Designing an antibody Fv against an ATP-grasp domain from Haloferacales

This site posed the problem of gripping a surface made mostly of loops, where acidic side chains lie among small nonpolar residues and exposed backbone. A binder has to bury some of that surface while compensating the polar groups it takes away from water. The target was an alpha-L-glutamate ligase-related ATP-grasp domain-containing protein from Haloferacales. None of these binders was made or assayed, so every structure and binding effect here is a prediction.

Target sequence: MRHGFTSRAGALFGVEPGEWDRYLSEYLVSEFVRQADYADRLFPDAVNTLRVVTLNDDADGPFVAGAVHRVGTAASAPVDNWSRGGLSVEIAGDGTLSDGARWSSAGELRWFDAHPDTGDPLAGVEMPGWPAVRERILWMAAALPSLPHIGWDVVLTDEGDGENDPGFVVIERNSHPGVETLQVHRPLLDDPRVRRFYERHGHA

Starting antibody: VH: EVQLVESGGGLVQPGGSLRLSCAASGFTDDNFSLHWVRQAPGKGLEWVAKIQPDSDVIYYADSVKGRFTISADTSKNTAYLQMNSLRAEDTAVYYCSRYKSIRFNRPSAYWGQGTLVTVSS VL: DIQMTQSPSSLSASVGDRVTITCRASQDINNLLAWYQQKPGKAPKLLIYSAKKLQSGVPSRFSGSRSGTDFTLTISSLQPEDFATYYCQQGYYSPPFTFGQGTKVEIK

Predicted structure:
Amino acid sequence: MRHGFTSRAGALFGVEPGEWDRYLSEYLVSEFVRQADYADRLFPDAVNTLRVVTLNDDADGPFVAGAVHRVGTAASAPVDNWSRGGLSVEIAGDGTLSDGARWSSAGELRWFDAHPDTGDPLAGVEMPGWPAVRERILWMAAALPSLPHIGWDVVLTDEGDGENDPGFVVIERNSHPGVETLQVHRPLLDDPRVRRFYERHGHA
Amino acid sequence: EVQLVESGGGLVQPGGSLRLSCAASGFTDDNFSLHWVRQAPGKGLEWVAKIQPDSDVIYYADSVKGRFTISADTSKNTAYLQMNSLRAEDTAVYYCSRYKSIRFNRPSAYWGQGTLVTVSS
Amino acid sequence: DIQMTQSPSSLSASVGDRVTITCRASQDINNLLAWYQQKPGKAPKLLIYSAKKLQSGVPSRFSGSRSGTDFTLTISSLQPEDFATYYCQQGYYSPPFTFGQGTKVEIK
């Protein structure tokens, strides 16, 4: 399993680098980071991460191309991976969640307005603090101009002090993020900013 | 133009059956949720049933569970409410309602005109 | 089951008045609450969804707010066409998707 992580405050606390593979294979994120109560109510038996894809256009600066909440299911637990049976839930610009997408065993997409195992609502739920989280992720993307395309995997926490500190931990940054979990909701090229980014970077 | 049109209401004796239809037109999204809501004369709104055909999700109010069956035929853009073992307290105007898309769980913005069901001996 | 307790059951008001209707959920429903207006002999009309969001075509004198499990519909300046019955609904949090009992707004 591929791993990449940082906390918002730095390196993994109290764990030697040579031990990281063992802790990551044994739910390291859940042992060092308690997900926010909001995320725990979505599905308590997995750590439910956000995938946020940023593009940094030299002319227009960084922006969020798409964001999803990955939500675990009984089939995927203790992980939230879509390939293991988790859900992909789109995060709208205002922080509102969409219905969740899951592949069926027959190879078809299925859509759920509420969690298939717990019955808790997904569609329409307001994620607390999304504008502040987005702002902080964009600030971090701006600080990495050599990485114009980043997939951010983050976990929301209750450790923030409110609007000025939204409370999240980055668990991975991917320079080659898969976008399947986003594009199930809408094609990324429907966004003119995404088209301009690829035109500039694909033709330059 | 978006429309919902209910039909199939009428007078029926207690213990009888009726099948209500909700014909939809002008909707383009296949991923939707449709509700039946009823209103007894002079009373408030009461939710009856919900169907989300894409995921085969169906819910019923306790007052109708086991007696009513909601279904949809997406090829005909029509939902149905099969009502069996009808009781006097089922007398109401029955509305169908839906939003254009459930992607962000917007509630029912589109309502039919209603169809009256009267259960009386 | 989630109960929706709506108050008042009726009120009398004059054109131009500020009107406030409240709805309390028996448990946390996040922002998943809608407000409807219904006039006699007509189907309900959606006013507010997601607690605070104004439905397309609804006048801006209508607004919604949320504080925890307490939800409020406000009409900032009542108009003649606003005399109706108003319902809240948790219509998409969890079944049964219950309505409040309604608030009838009448001419004083």

H: and L: mark the antibody's heavy and light chains, each numbered sequentially, and residues without a prefix belong to the target. Each step was compared with the parent sequence, meaning the best design up to that point.

The first step, H:F104I in CDR-H3, made the modelled interface deteriorate sharply. The phenylalanine had rested against A92, T96, L97 and S98, whereas the variant could not be placed reliably on the target. Isoleucine is also hydrophobic, but it is smaller and branched near the backbone, so it probably could not replace the broad face of the ring.

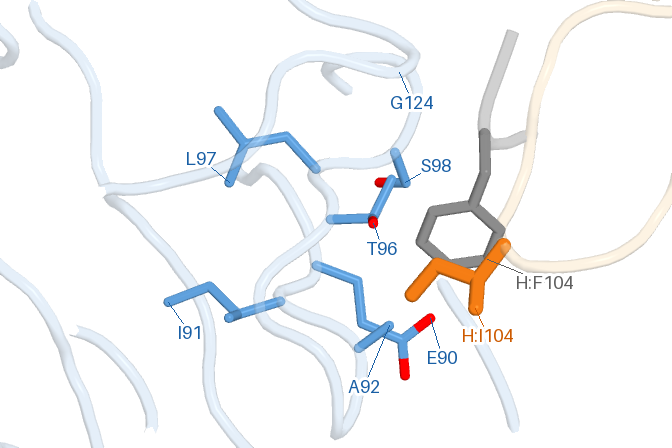
H:F104I near A92, T96, L97 and S98, with the old side chain gray, the new one orange and target residues blue. Throughout, dashed lines are the polar contacts of just the one model drawn; the text counts only contacts that most of the models share.

With H:D54E + H:R103L + L:D28N, the modelled interface deteriorated. H:D54 had made a backbone hydrogen bond to R110, H:R103 had formed a salt bridge with E90 and a hydrogen bond to H185, and L:D28 had grazed R41. The variant's binding mode was uncertain. Leucine cannot make the arginine's polar contacts, although this step did not separate the edits.

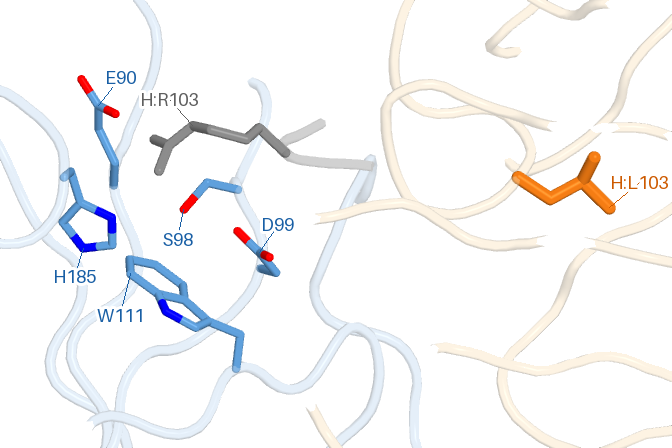
H:R103L overlaid on the parent's pose, near E90, D99 and H185.

Next came L:N30D in CDR-L1, and the modelled interface deteriorated. The asparagine had touched V125 and hydrogen-bonded to the backbone of E126, while the variant had no dependable placement. Aspartate has nearly the same shape, but it lacks the amide donor and would bring a negative charge close to E126. Either could have been costly.

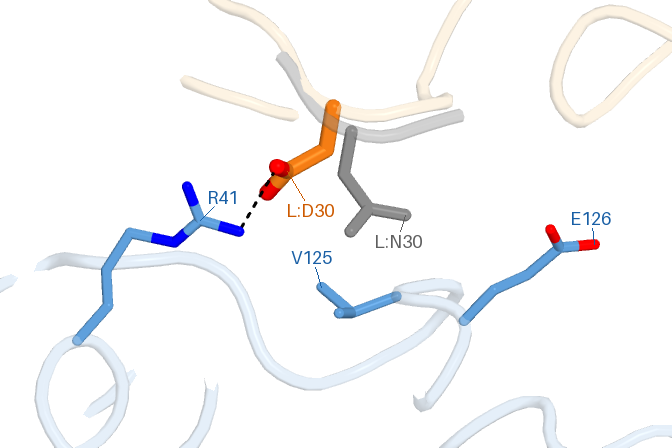
L:N30D near R41, V125 and E126.

H:N31G + H:R103Y + L:L32E brought a large deterioration in the modelled interface. These edits removed the side chain bonded to D99, the positive charge paired with E90, and a leucine lying against P121, G124 and V125. No clear bound arrangement emerged, and any of the edits could have contributed.

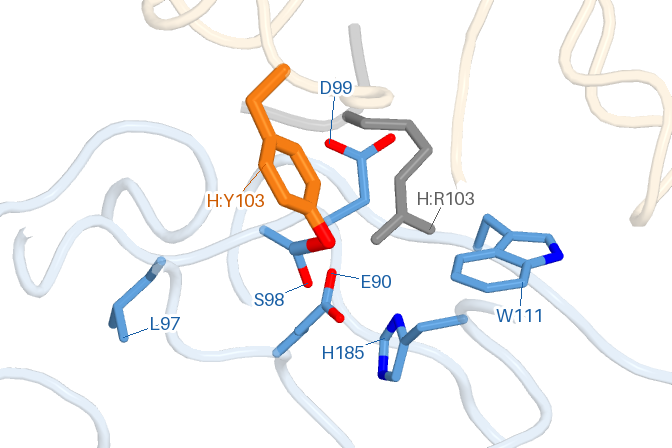
H:R103Y near E90, S98, D99 and H185.

With L:N30W, the modelled interface improved. Tryptophan gave up the hydrogen bond to E126 but kept contact with V125 and reached Y38, R41 and P121. Nearby, L:D28 gained a salt bridge with R41. The large indole seemed to span the space between helix and loop, burying surface that asparagine or aspartate could not reach. This variant became the parent sequence.

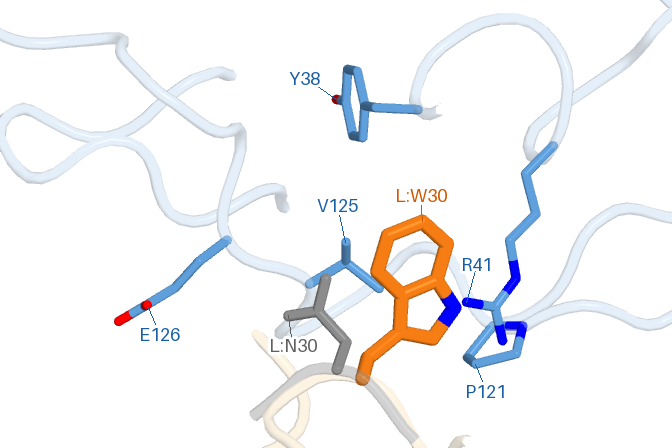
L:N30W among Y38, R41, P121 and V125.

The step H:N31Y + H:F104T + L:K52N left the modelled interface much deteriorated. H:Y31 hydrogen-bonded to D99 and leaned against W111, CDR-H2 gained contacts around W111 and F112, and L:N52 merely brushed E126, as the lysine had. However, H:T104 made no lasting contact where phenylalanine had covered its patch and shared a backbone hydrogen bond with G124. H:R103 and H:N105 also lost their bonds to H185 and A123. The losses in CDR-H3 probably outweighed the gains elsewhere.

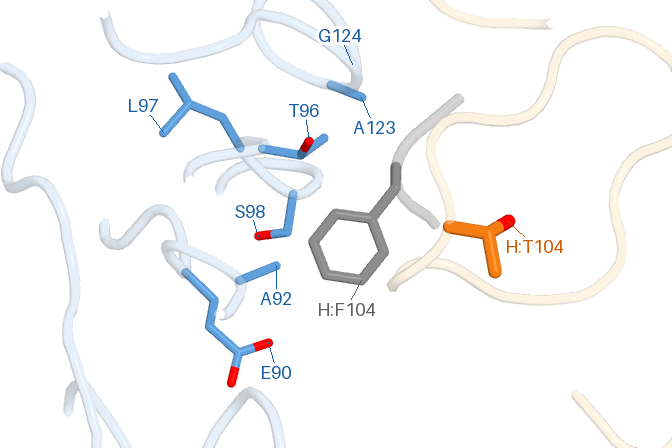
H:F104T near A92, T96, L97 and S98.

After H:Q52H + L:L32P + L:Y93P, the modelled interface deteriorated severely. H:Q52 had only skimmed D113, but both light-chain residues had rested on P121, and L:Y93 had also hydrogen-bonded to R41. The variant's position was unresolved. Proline restricts the backbone and removes its NH, so the light-chain loops may have been distorted as well as stripped of contacts.

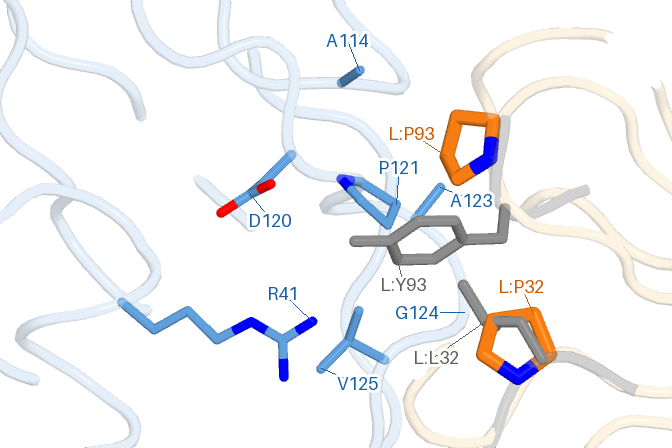
L:Y93P and L:L32P overlaid on the parent's pose, near R41, P121, G124 and V125.

L:N31Y caused a steep deterioration of the modelled interface. The asparagine had hydrogen-bonded to the backbone of G124 and E126, and with tyrosine no convincing complex was predicted. A short amide can both donate and accept bonds close to a loop's backbone, a fit that the bulky ring was unlikely to reproduce.

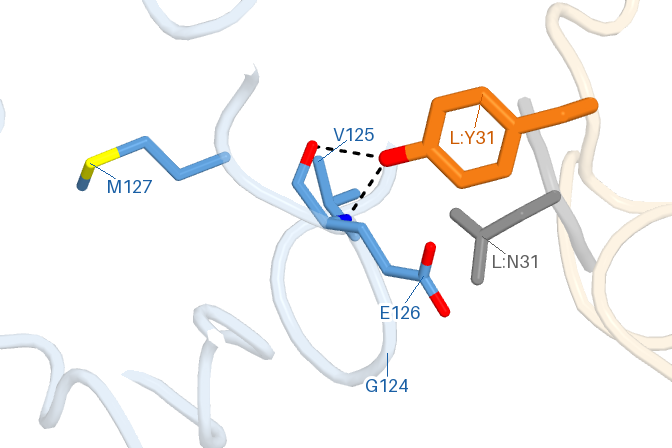
L:N31Y beside G124, V125 and E126.

The modelled interface improved with H:S33W in CDR-H1. Serine had made no persistent contact, and tryptophan only just reached D113, while L:N31 gained contact with V125. These small changes did not really explain the result, though the ring may have supported the neighbouring loops. The edit joined L:N30W in the parent sequence.

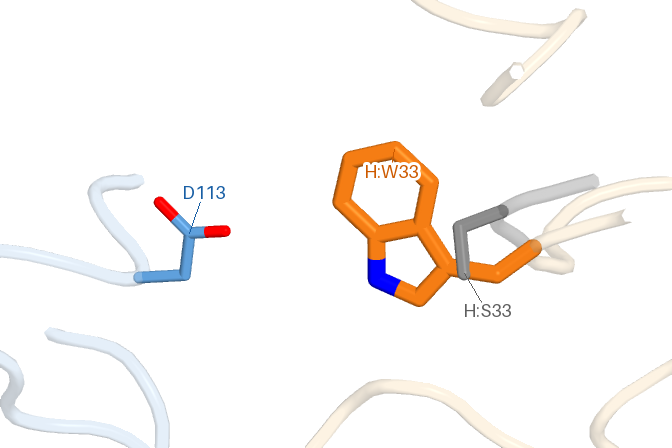
H:S33W near D113.

Under H:F104D, the modelled interface deteriorated greatly. Aspartate stayed clear of the patch that the ring had covered, and the antibody shifted. H:R103 lost its salt bridge with E90 and its hydrogen bonds to S98 and the D99 backbone, settling against W111, while H:W33 bonded to D113. A small, charged side chain apparently could not hold CDR-H3 in place.

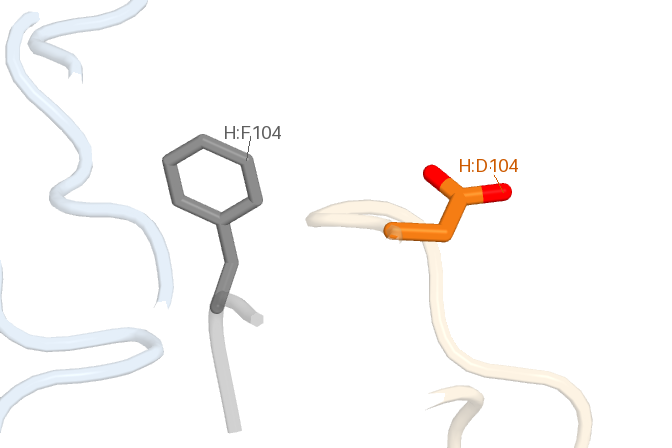
H:F104D with the old binder overlaid on the new pose, and no target residue close enough to draw.

H:R103L, this time alone, produced a major deterioration in the modelled interface. In the current parent sequence, the arginine formed salt bridges with E90 and D99 and hydrogen bonds with S98, H185 and the D99 backbone. The leucine variant could not be positioned with any certainty. This acidic, polar patch seemed to need arginine's reach, charge and donors, a combination that neither leucine nor the earlier tyrosine offered.

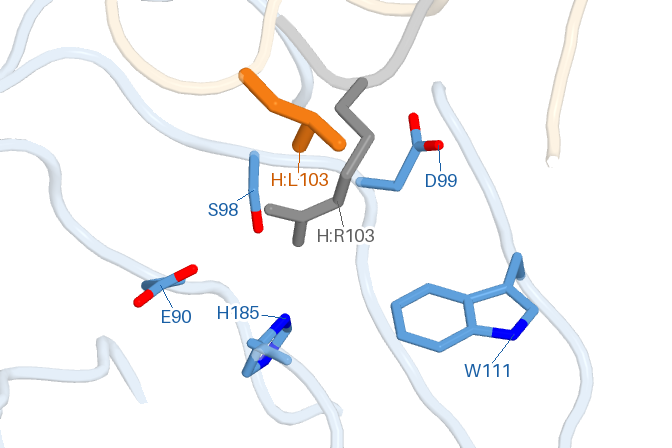
H:R103L near E90, S98, D99 and H185.

When L:L32K was tried, the modelled interface deteriorated markedly. Leucine had fitted against P121, G124 and V125, and the lysine variant had no well-defined binding mode. Despite the acids nearby, this particular spot is nonpolar, so burying a charge there was probably costly. The same reasoning would apply to the glutamate tried earlier.

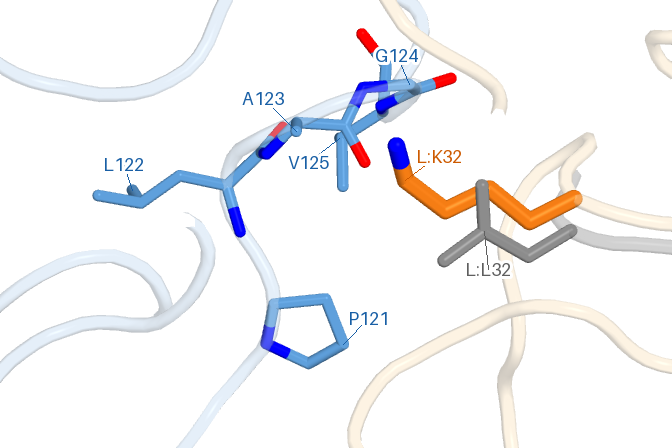
L:L32K overlaid on the parent's pose, near P121, G124 and V125.

H:F104T on its own led to a large deterioration of the modelled interface. Of the ring's former partners, threonine only grazed T96. The antibody shifted, and H:R103 again left E90, S98 and the D99 backbone for W111. A new salt bridge between H:K50 and D113 did not compensate. Taken with isoleucine and aspartate, this suggested that the ring both covered its own patch and positioned the arginine next door.

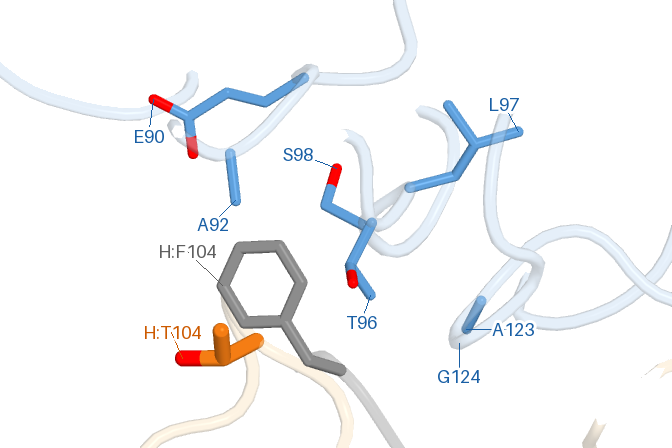
H:F104T near A92, T96, L97 and S98.

Combining H:V57Q + H:I102K + L:W30N made the modelled interface deteriorate heavily. H:Q57 gained a hydrogen bond to the H115 backbone, and H:K102 lost isoleucine's faint contact with A123. L:N30 recovered its bond to E126 but surrendered the tryptophan's contacts with Y38, R41, L42, D120 and P121. The antibody moved, and CDR-H3 loosened at S98, D99 and A123. Reverting the tryptophan likely contributed, given its earlier benefit, but its share was not isolated.

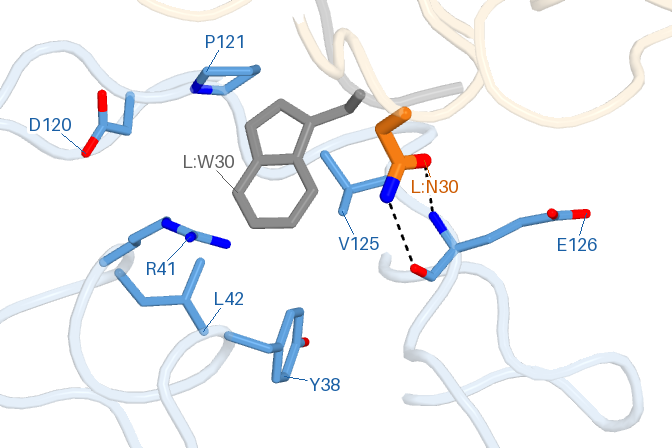
L:W30N near Y38, R41, L42, P121 and V125.

With H:D30S + H:Y99G + L:Y93S, the modelled interface improved. Neither heavy-chain position engaged the target consistently before or after, and L:S93 lost the tyrosine's contact with P121, so the contacts did not explain the gain. Smaller side chains may have relieved crowding, or removing an acid may have suited the acidic target, but no single edit could be credited. All were carried forward.

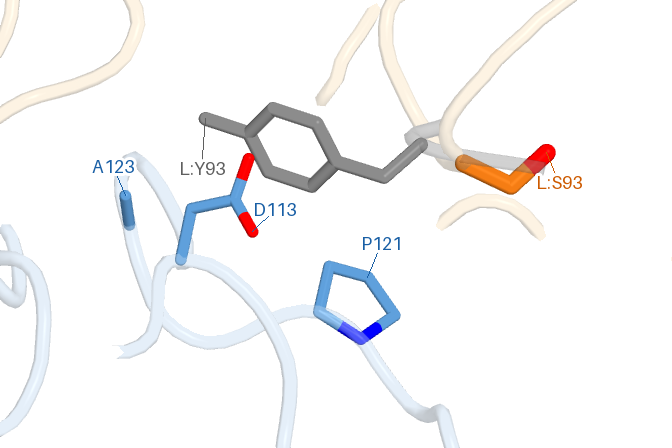
L:Y93S near D113, P121 and A123.

The best design overall therefore carried H:D30S + H:S33W + H:Y99G + L:N30W + L:Y93S. Its modelled interface was greatly improved over the start and was predicted with confidence.

Final antibody: VH: EVQLVESGGGLVQPGGSLRLSCAASGFTDSNFWLHWVRQAPGKGLEWVAKIQPDSDVIYYADSVKGRFTISADTSKNTAYLQMNSLRAEDTAVYYCSRGKSIRFNRPSAYWGQGTLVTVSS VL: DIQMTQSPSSLSASVGDRVTITCRASQDIWNLLAWYQQKPGKAPKLLIYSAKKLQSGVPSRFSGSRSGTDFTLTISSLQPEDFATYYCQQGYSSPPFTFGQGTKVEIK

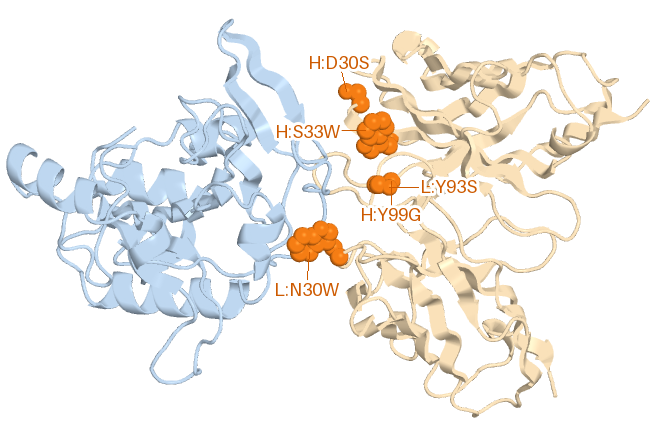
The final complex, with the target pale blue, the binder pale orange and side chains that differ from the start as orange spheres.

For this target, the predictions favored an interface carried by CDR-H3 and CDR-L1. In CDR-H3, they favored arginine at H:103 to meet E90, S98, D99 and H185, beside a phenylalanine ring at H:104 covering A92 and T96 to S98. In CDR-L1, they favored a large aromatic at L:30 spanning Y38, R41, L42, P121 and V125, a small amide at L:31 for the backbone of G124 and E126, and a nonpolar leucine at L:32. Tryptophan at H:33 also helped, for unclear reasons. Supporting contacts, not tested individually, came from L:D28 with R41, L:K53 with D94 and T96, L:Y92 with R41, D120 and P121, and H:N105 with A123.

The predictions argued against smaller side chains at H:104, a nonpolar replacement at H:103, an acid at L:30, bulk at L:31 and charge at L:32. They also argued against trading the central CDR-H3 contacts for extra bonds around W111 and D113.